How does a protein grip a helical surface where small alanines and a few leucines lie among charged side chains? It must cover the nonpolar patches while leaving the charges with partners or water. That is the problem this site on bacterial histidinol-phosphate aminotransferase poses to a 126-residue nanobody.

Target sequence: MRQPFTVNTLAQAAAAVAIDLQDEVERRVERTAVERKHVVGELRARGLRVADSQANFCWVELGGRDDRTICDELARRGVIVRAGSALGGPGHLRVTFGTRAENDRFLAALDAALAAGGGDRADRPVSRNR

Starting nanobody: QVQLVESGGGLVQAGGSLRLSCAASGRTISSYIMGWFRQAPGKEREIVGAIYGSGTSAYYADSVRGRVTISRDYAQNTVYLQMNSLKPEDTAVYYCAAQDPESGYPATNERGYDYWGQGTQVTVSS

Co-folded model of the target and the binder:
């Protein structure tokens, strides 16, 4: 009975699998960094303050807007983030970076919430959200 | 049904200023995201900035940040693009556009804009 692999062949296969796993981890880290740069850049271009982050999330200061109101507007549009008020940081959102498609859906929902005047201190919404 | 007409374009020397206007008719644009886009010869159309309907916040592209301001006059149903410190690379046809905030697109994506003006030429000489 002939073995299709020798003992040396099995060791070589295990090493190849270990190298493949390390490469995949590096690719995911790189994709996260790309998406972090994209989302943070888009948020800053909207005039929002975003602290520097090396994590898979960021904190976004909402320029005096109410974070619970913005969070609710995002949730109505299928986008879930963490309102800072629940975490001791009122007026902020915690945003976790996803895929490009997920991040762009977040940005679209954010733009819609900003357009509706959600959370504005000076022009508090009059509950005409739709 | 919303019609947008840009005006105020022209020839200006580098370092100068120009204000573009976008007059809307057919319906009130107060709840729309209003965007300004530009297209230089041989290049893709790109966003310059956008202003949100009921708020005062605006988006500005990195290439123009600090040099442009978007504002609106709700009574005149008009949006303005004030451009300062103009450079030759600002030479382009400038378009005004309106986006339904519920379009599902970010304000930066031209695919979310349903209504477009015909454009106004801005030429910046050195």

Every structure and every verdict on binding here comes from computation, not measurement. Residues are numbered sequentially along each chain, not by an antibody scheme.

At the start, the nanobody's I33, Y52 and A107 gather around target D111, its Y59 lies against target A45 and R46, and its E102 forms a salt bridge with target R77. This is our first working design.

Compare the Y52L mutant with the working design: which binds the target more tightly?

Prediction: The working design, by far. In CDR2, Y52 hydrogen-bonds to target D111 and rests against D111, L114 and A115. Leucine has neither the ring nor the hydroxyl, and the mutant yields no reliable bound arrangement.

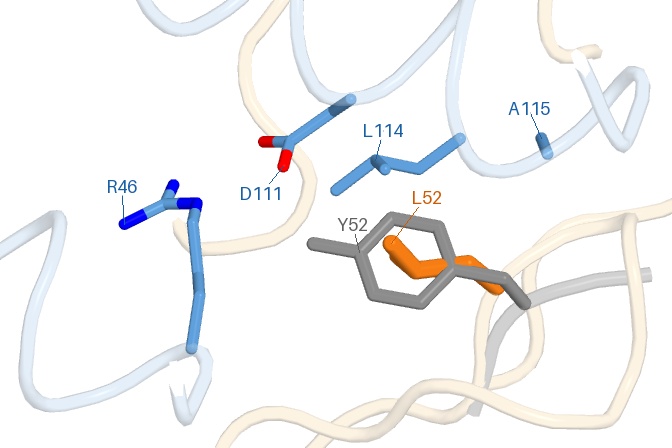
Y52L overlaid on the earlier pose, with the old side chain gray, the new one orange, and target R46, D111, L114 and A115 blue. In every panel, a dashed line is a polar contact in that particular model; the text counts only contacts that most of the models share.

What happens to affinity when S54R is introduced into CDR2?

Prediction: Affinity rises. Serine's backbone hydrogen bond to target A115 disappears and arginine only grazes L114 and A115, but binder P106 gains contact with target D104. The benefit may therefore be indirect. S54R joins the working design.

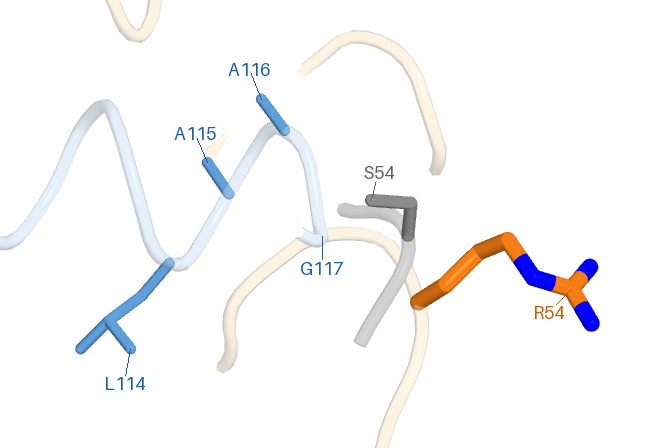
S54R beside target L114, A115 and A116.

With R54 present, would a Y52L mutant be a stronger or weaker candidate for binding?

Prediction: Neither; it seems equivalent. Leucine gives up tyrosine's hydrogen bonds to target R46 and D111 and its contact with A115, yet still meets D111 and L114. The cost of a substitution evidently depends on its background. We keep Y52.

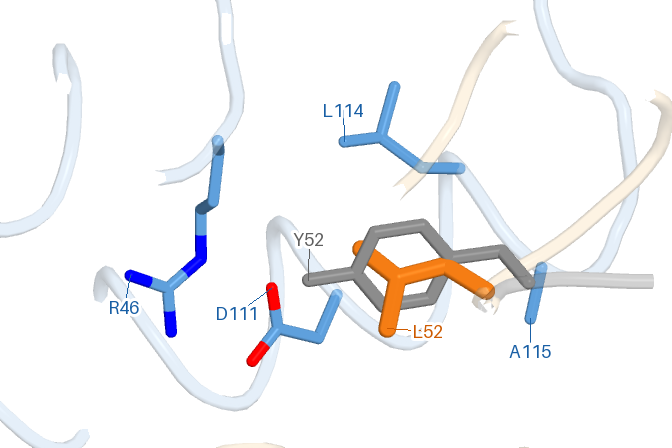
Y52L beside target R46, D111, L114 and A115.

Does I33N, in CDR1, disrupt association with the target?

Prediction: Yes, severely. Isoleucine sits against target D111 and A115, whereas asparagine hydrogen-bonds to the backbone of target A45 in a different binding pose. A nonpolar side chain here probably helps seat the nanobody.

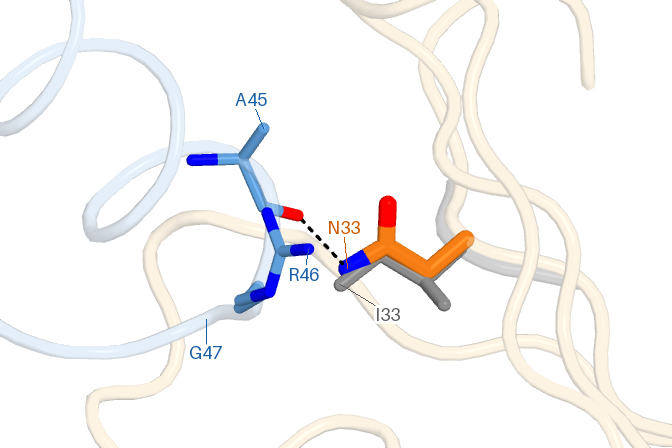
I33N near target A45, R46 and G47, with the old binder overlaid on the new pose.

With Y52K, S57H and P106W together, does the binder become less sticky toward the target?

Prediction: Yes, far less sticky. Beforehand, Y52 hydrogen-bonds to target R46 and D111, S57 does so to target R65, and P106 in CDR3 covers target D104, L107 and A108. No dependable pose emerges afterward, and we cannot single out a culprit.

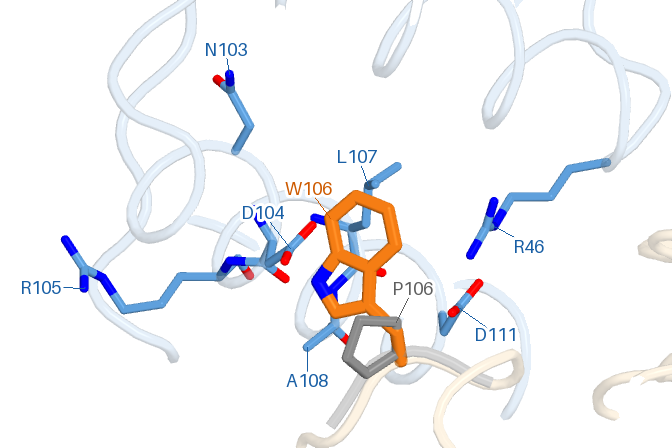
P106W overlaid on the earlier pose, near target D104, L107 and A108.

Would the nanobody bind better or worse after Y52V?

Prediction: Worse, apparently. Valine still touches target D111 and L114, and hydrogen bonds appear between its backbone and target A115 and between binder T108 and target E42. Tyrosine's hydrogen bonds are lost, but leucine loses those harmlessly in this background, so valine's shorter, beta-branched shape may be the trouble.

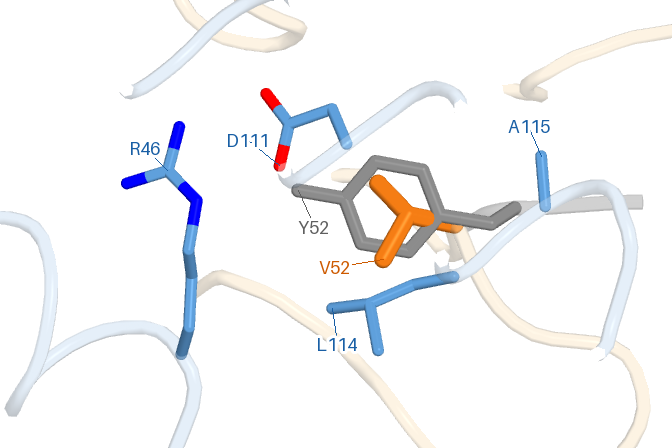
Y52V beside target R46, D111, L114 and A115.

Which binds more tightly, the working design or a mutant carrying R54H, P101R and Y105T?

Prediction: The working design, by a wide margin. R54 and Y105 only skim the target, while P101 in CDR3 lies on target A112 and A115. Arginine might suit that small nonpolar patch poorly, but the mutant cannot be placed reliably and no substitution is isolated.

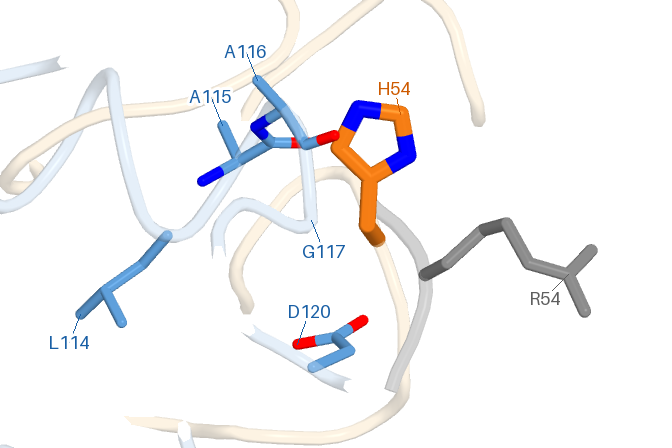
R54H overlaid on the earlier pose, near target L114, A115 and A116.

What happens to affinity when G53F, Y59F and P101F arrive together?

Prediction: It falls sharply, and the pose becomes uncertain. G53 and P101, both next to target A115, acquire bulky rings, while Y59, against target A45 and R46, loses its hydroxyl. Crowding is one plausible cause.

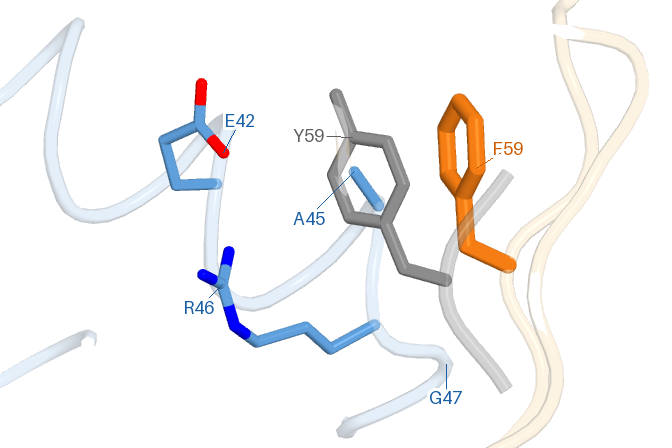
Y59F beside target E42, A45 and R46.

Would P106L alone make a stronger or weaker candidate?

Prediction: Much weaker, it seems. Proline fits against target D104, L107 and A108, and with leucine no convincing complex forms in the model. Both are nonpolar, so proline's compact ring or its restraint of CDR3 probably matters.

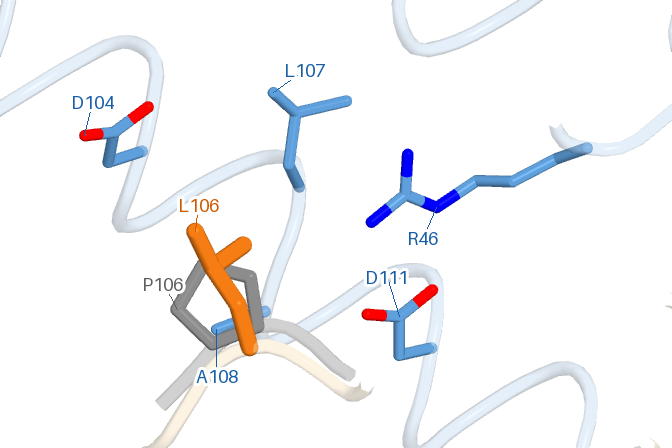
P106L beside target D104, L107 and A108.

Does T108H, in CDR3, disrupt the association?

Prediction: No, it promotes it. Threonine scarcely reaches target E42 and R46. Histidine presses against E42 and hydrogen-bonds to it, and binder Y59 gains a hydrogen bond there too. Supplying that carboxylate with donors likely helps, and H108 is carried forward.

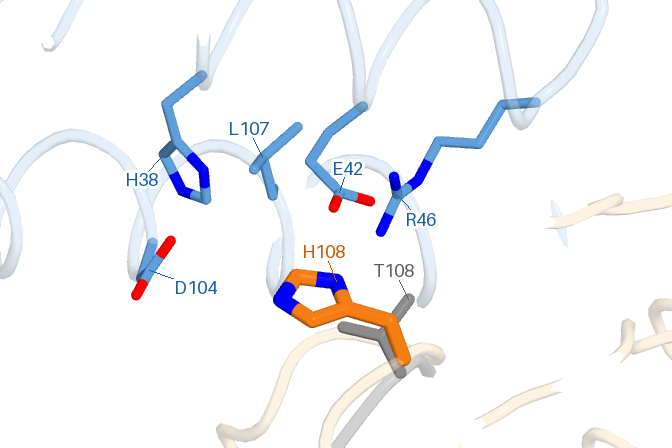
T108H beside target H38, E42 and R46.

Does the binder become less sticky with R54K, Y59D and Y105L?

Prediction: Yes, much less, with no trustworthy pose. R54 and Y105 make only glancing contacts, but Y59 engages target E42, A45 and R46. Aspartate would shrink that contact and bring a negative charge near E42, a possible explanation that this combination cannot prove.

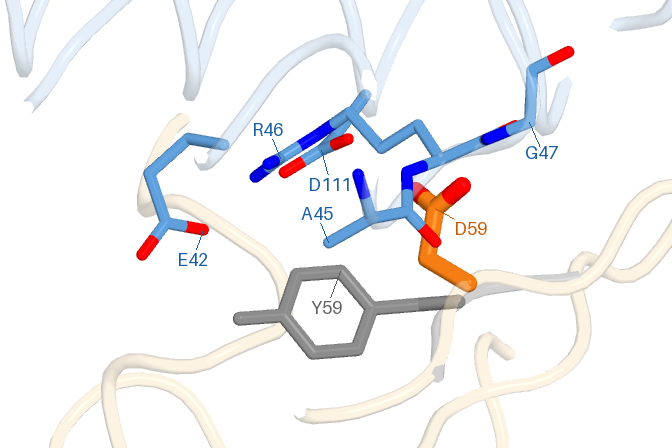
Y59D overlaid on the earlier pose, near target E42, A45 and R46.

Would binding be better or worse after G53A, R54Y and P106G?

Prediction: Far worse. G53 and R54 brush target A115, while P106 rests on target D104, L107 and A108. The mutant has no settled pose. Glycine may loosen CDR3, consistent with the earlier loss of this proline, though the other substitutions could contribute.

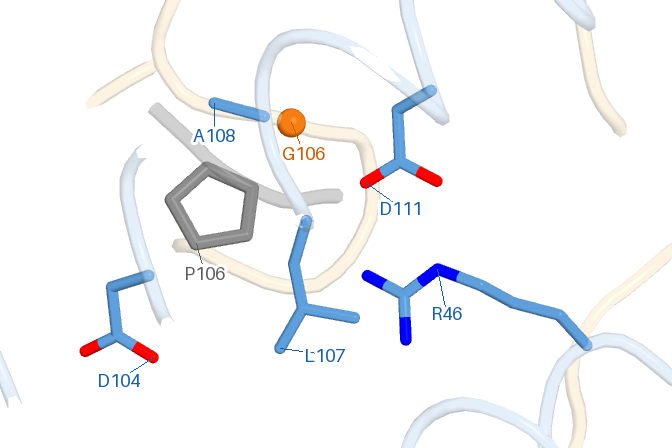
P106G overlaid on the earlier pose, near target D104, L107 and A108.

Set a mutant with R54K, Y59L and H108T against the working design: which binds more tightly?

Prediction: The mutant. Lysine, like arginine, just grazes target A115 and A116. Leucine keeps tyrosine's contacts with target A45 and R46 but leaves E42, while the restored threonine holds E42 as histidine does, hydrogen bond included. These contacts do not clearly explain the gain. All three substitutions enter the working design.

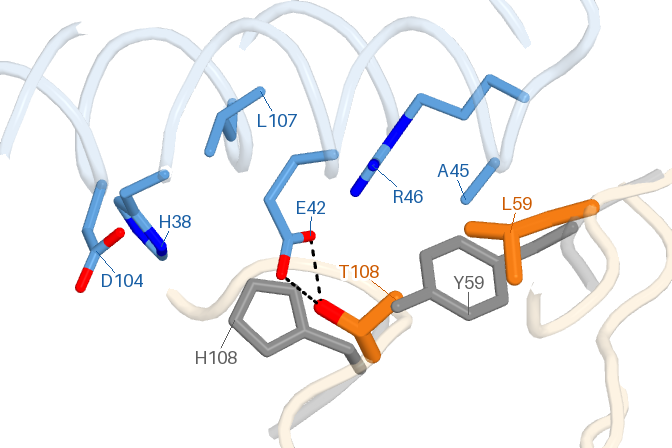
Y59L and H108T beside target E42, A45 and R46.

What becomes of affinity with Y52L, G53T and T108M?

Prediction: It drops steeply. The side chains that hydrogen-bond to target D111 and E42 from positions 52 and 108 are both replaced, and bulk is added next to target A115. Without a credible pose, we cannot tell which matters most.

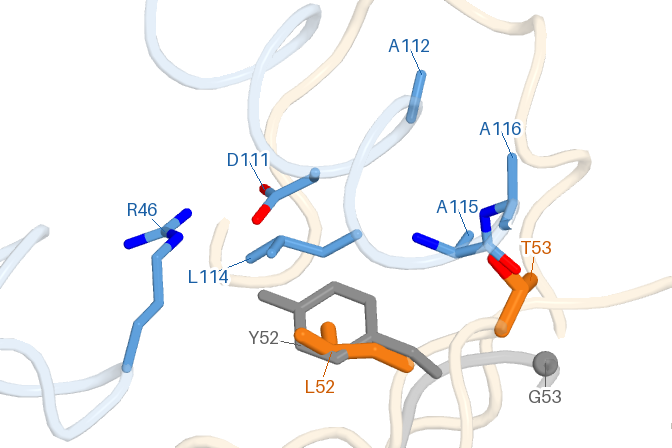
Y52L and G53T overlaid on the earlier pose, near target D111, L114 and A115.

Is the A107V mutant a stronger or weaker candidate?

Prediction: Weaker, it seems. This CDR3 position keeps both its backbone hydrogen bond and its packing with target D111, but binder I33 loses touch with D111. The larger valine may wedge that cluster apart.

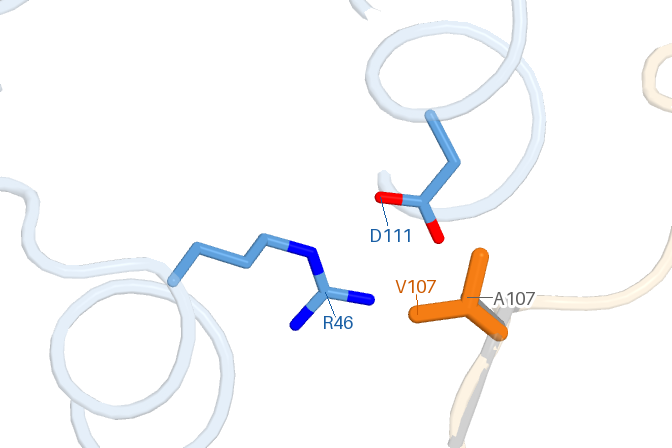
A107V beside target R46 and D111.

Does the reversal L59Y disrupt association?

Prediction: Yes, greatly. Either residue lies against target A45 and R46. With tyrosine, binder P101 and P106 gain contacts with target A112 and A108 respectively, while binder T108 loses its packing against target E42. Those shifts hardly explain so large a fall, but this single substitution shows leucine is favored in this background.

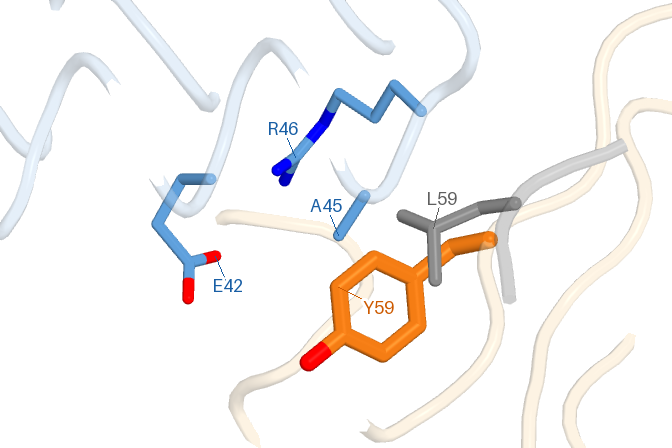
L59Y beside target E42, A45 and R46.

With A58G, does the binder become less sticky?

Prediction: No, about equally sticky. Alanine and glycine alike sit at the fringe of target A45 and R46, so this CDR2 methyl group probably contributes little. The working design keeps A58.

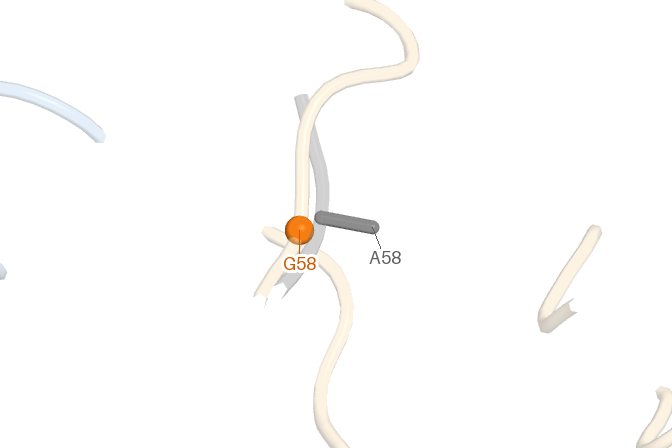
A58G, with no target residue close enough to be drawn.

Would the nanobody bind better or worse after Y52W, G104L and A107K?

Prediction: Much worse, with no well-defined pose. G104 lightly meets target A108, while Y52 and A107 both hold target D111. Lysine might seem a natural partner for aspartate, but the valine result suggests little room at binder position 107. All three residues grow, so the cause remains unresolved.

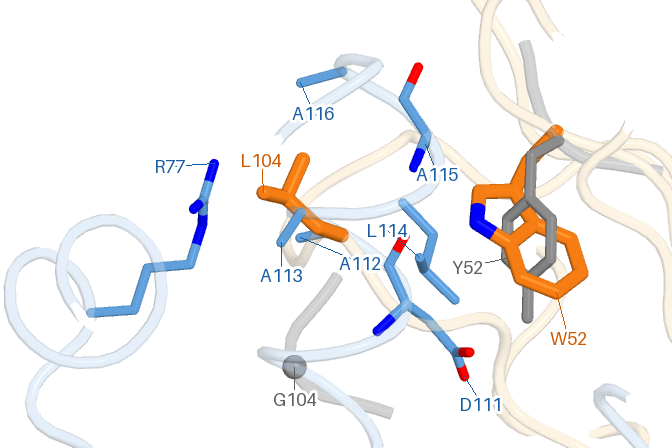
Y52W and G104L overlaid on the earlier pose, near target R77, D111, L114 and A115.

The best design overall is the working design reached through R54K, Y59L and H108T. It differs from the start only by S54K and Y59L, and is predicted to bind far better, with a confidently modelled interface.

Final sequence: QVQLVESGGGLVQAGGSLRLSCAASGRTISSYIMGWFRQAPGKEREIVGAIYGKGTSALYADSVRGRVTISRDYAQNTVYLQMNSLKPEDTAVYYCAAQDPESGYPATNERGYDYWGQGTQVTVSS

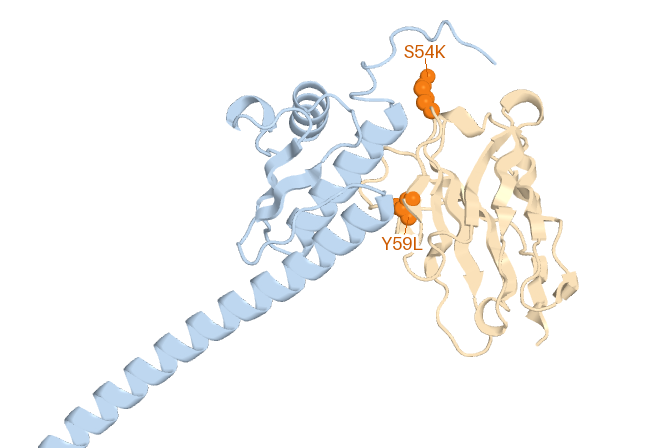
The whole final complex, with the target pale blue, the binder pale orange, and the side chains changed by S54K and Y59L as orange spheres.

So what does this target want? Around target D111, L114 and A115, the predictions favor a close-fitting cluster on the binder: nonpolar I33, tyrosine at 52, and a small alanine at 107 whose backbone bonds to D111. They favor proline at binder position 106 against target D104 and L107, and leucine at 59 against target A45 and R46. A hydrogen-bond donor at binder position 108, threonine or histidine depending on its neighbors, serves target E42, and arginine or lysine suits the peripheral position 54.

The modelled interface also retains binder P101 on target A115, binder S57 with target R65, binder E102 with target R77, and the framework's Y60 and R65 at the backbone of target A45, though none is tested alone.

The predictions argue against asparagine at binder position 33, valine at 52 or 107, and replacing P106, while leucine at 52 is tolerated in only one background. Combinations that add bulk at 53 or 101 also fare badly, although the blame there cannot be assigned to one residue.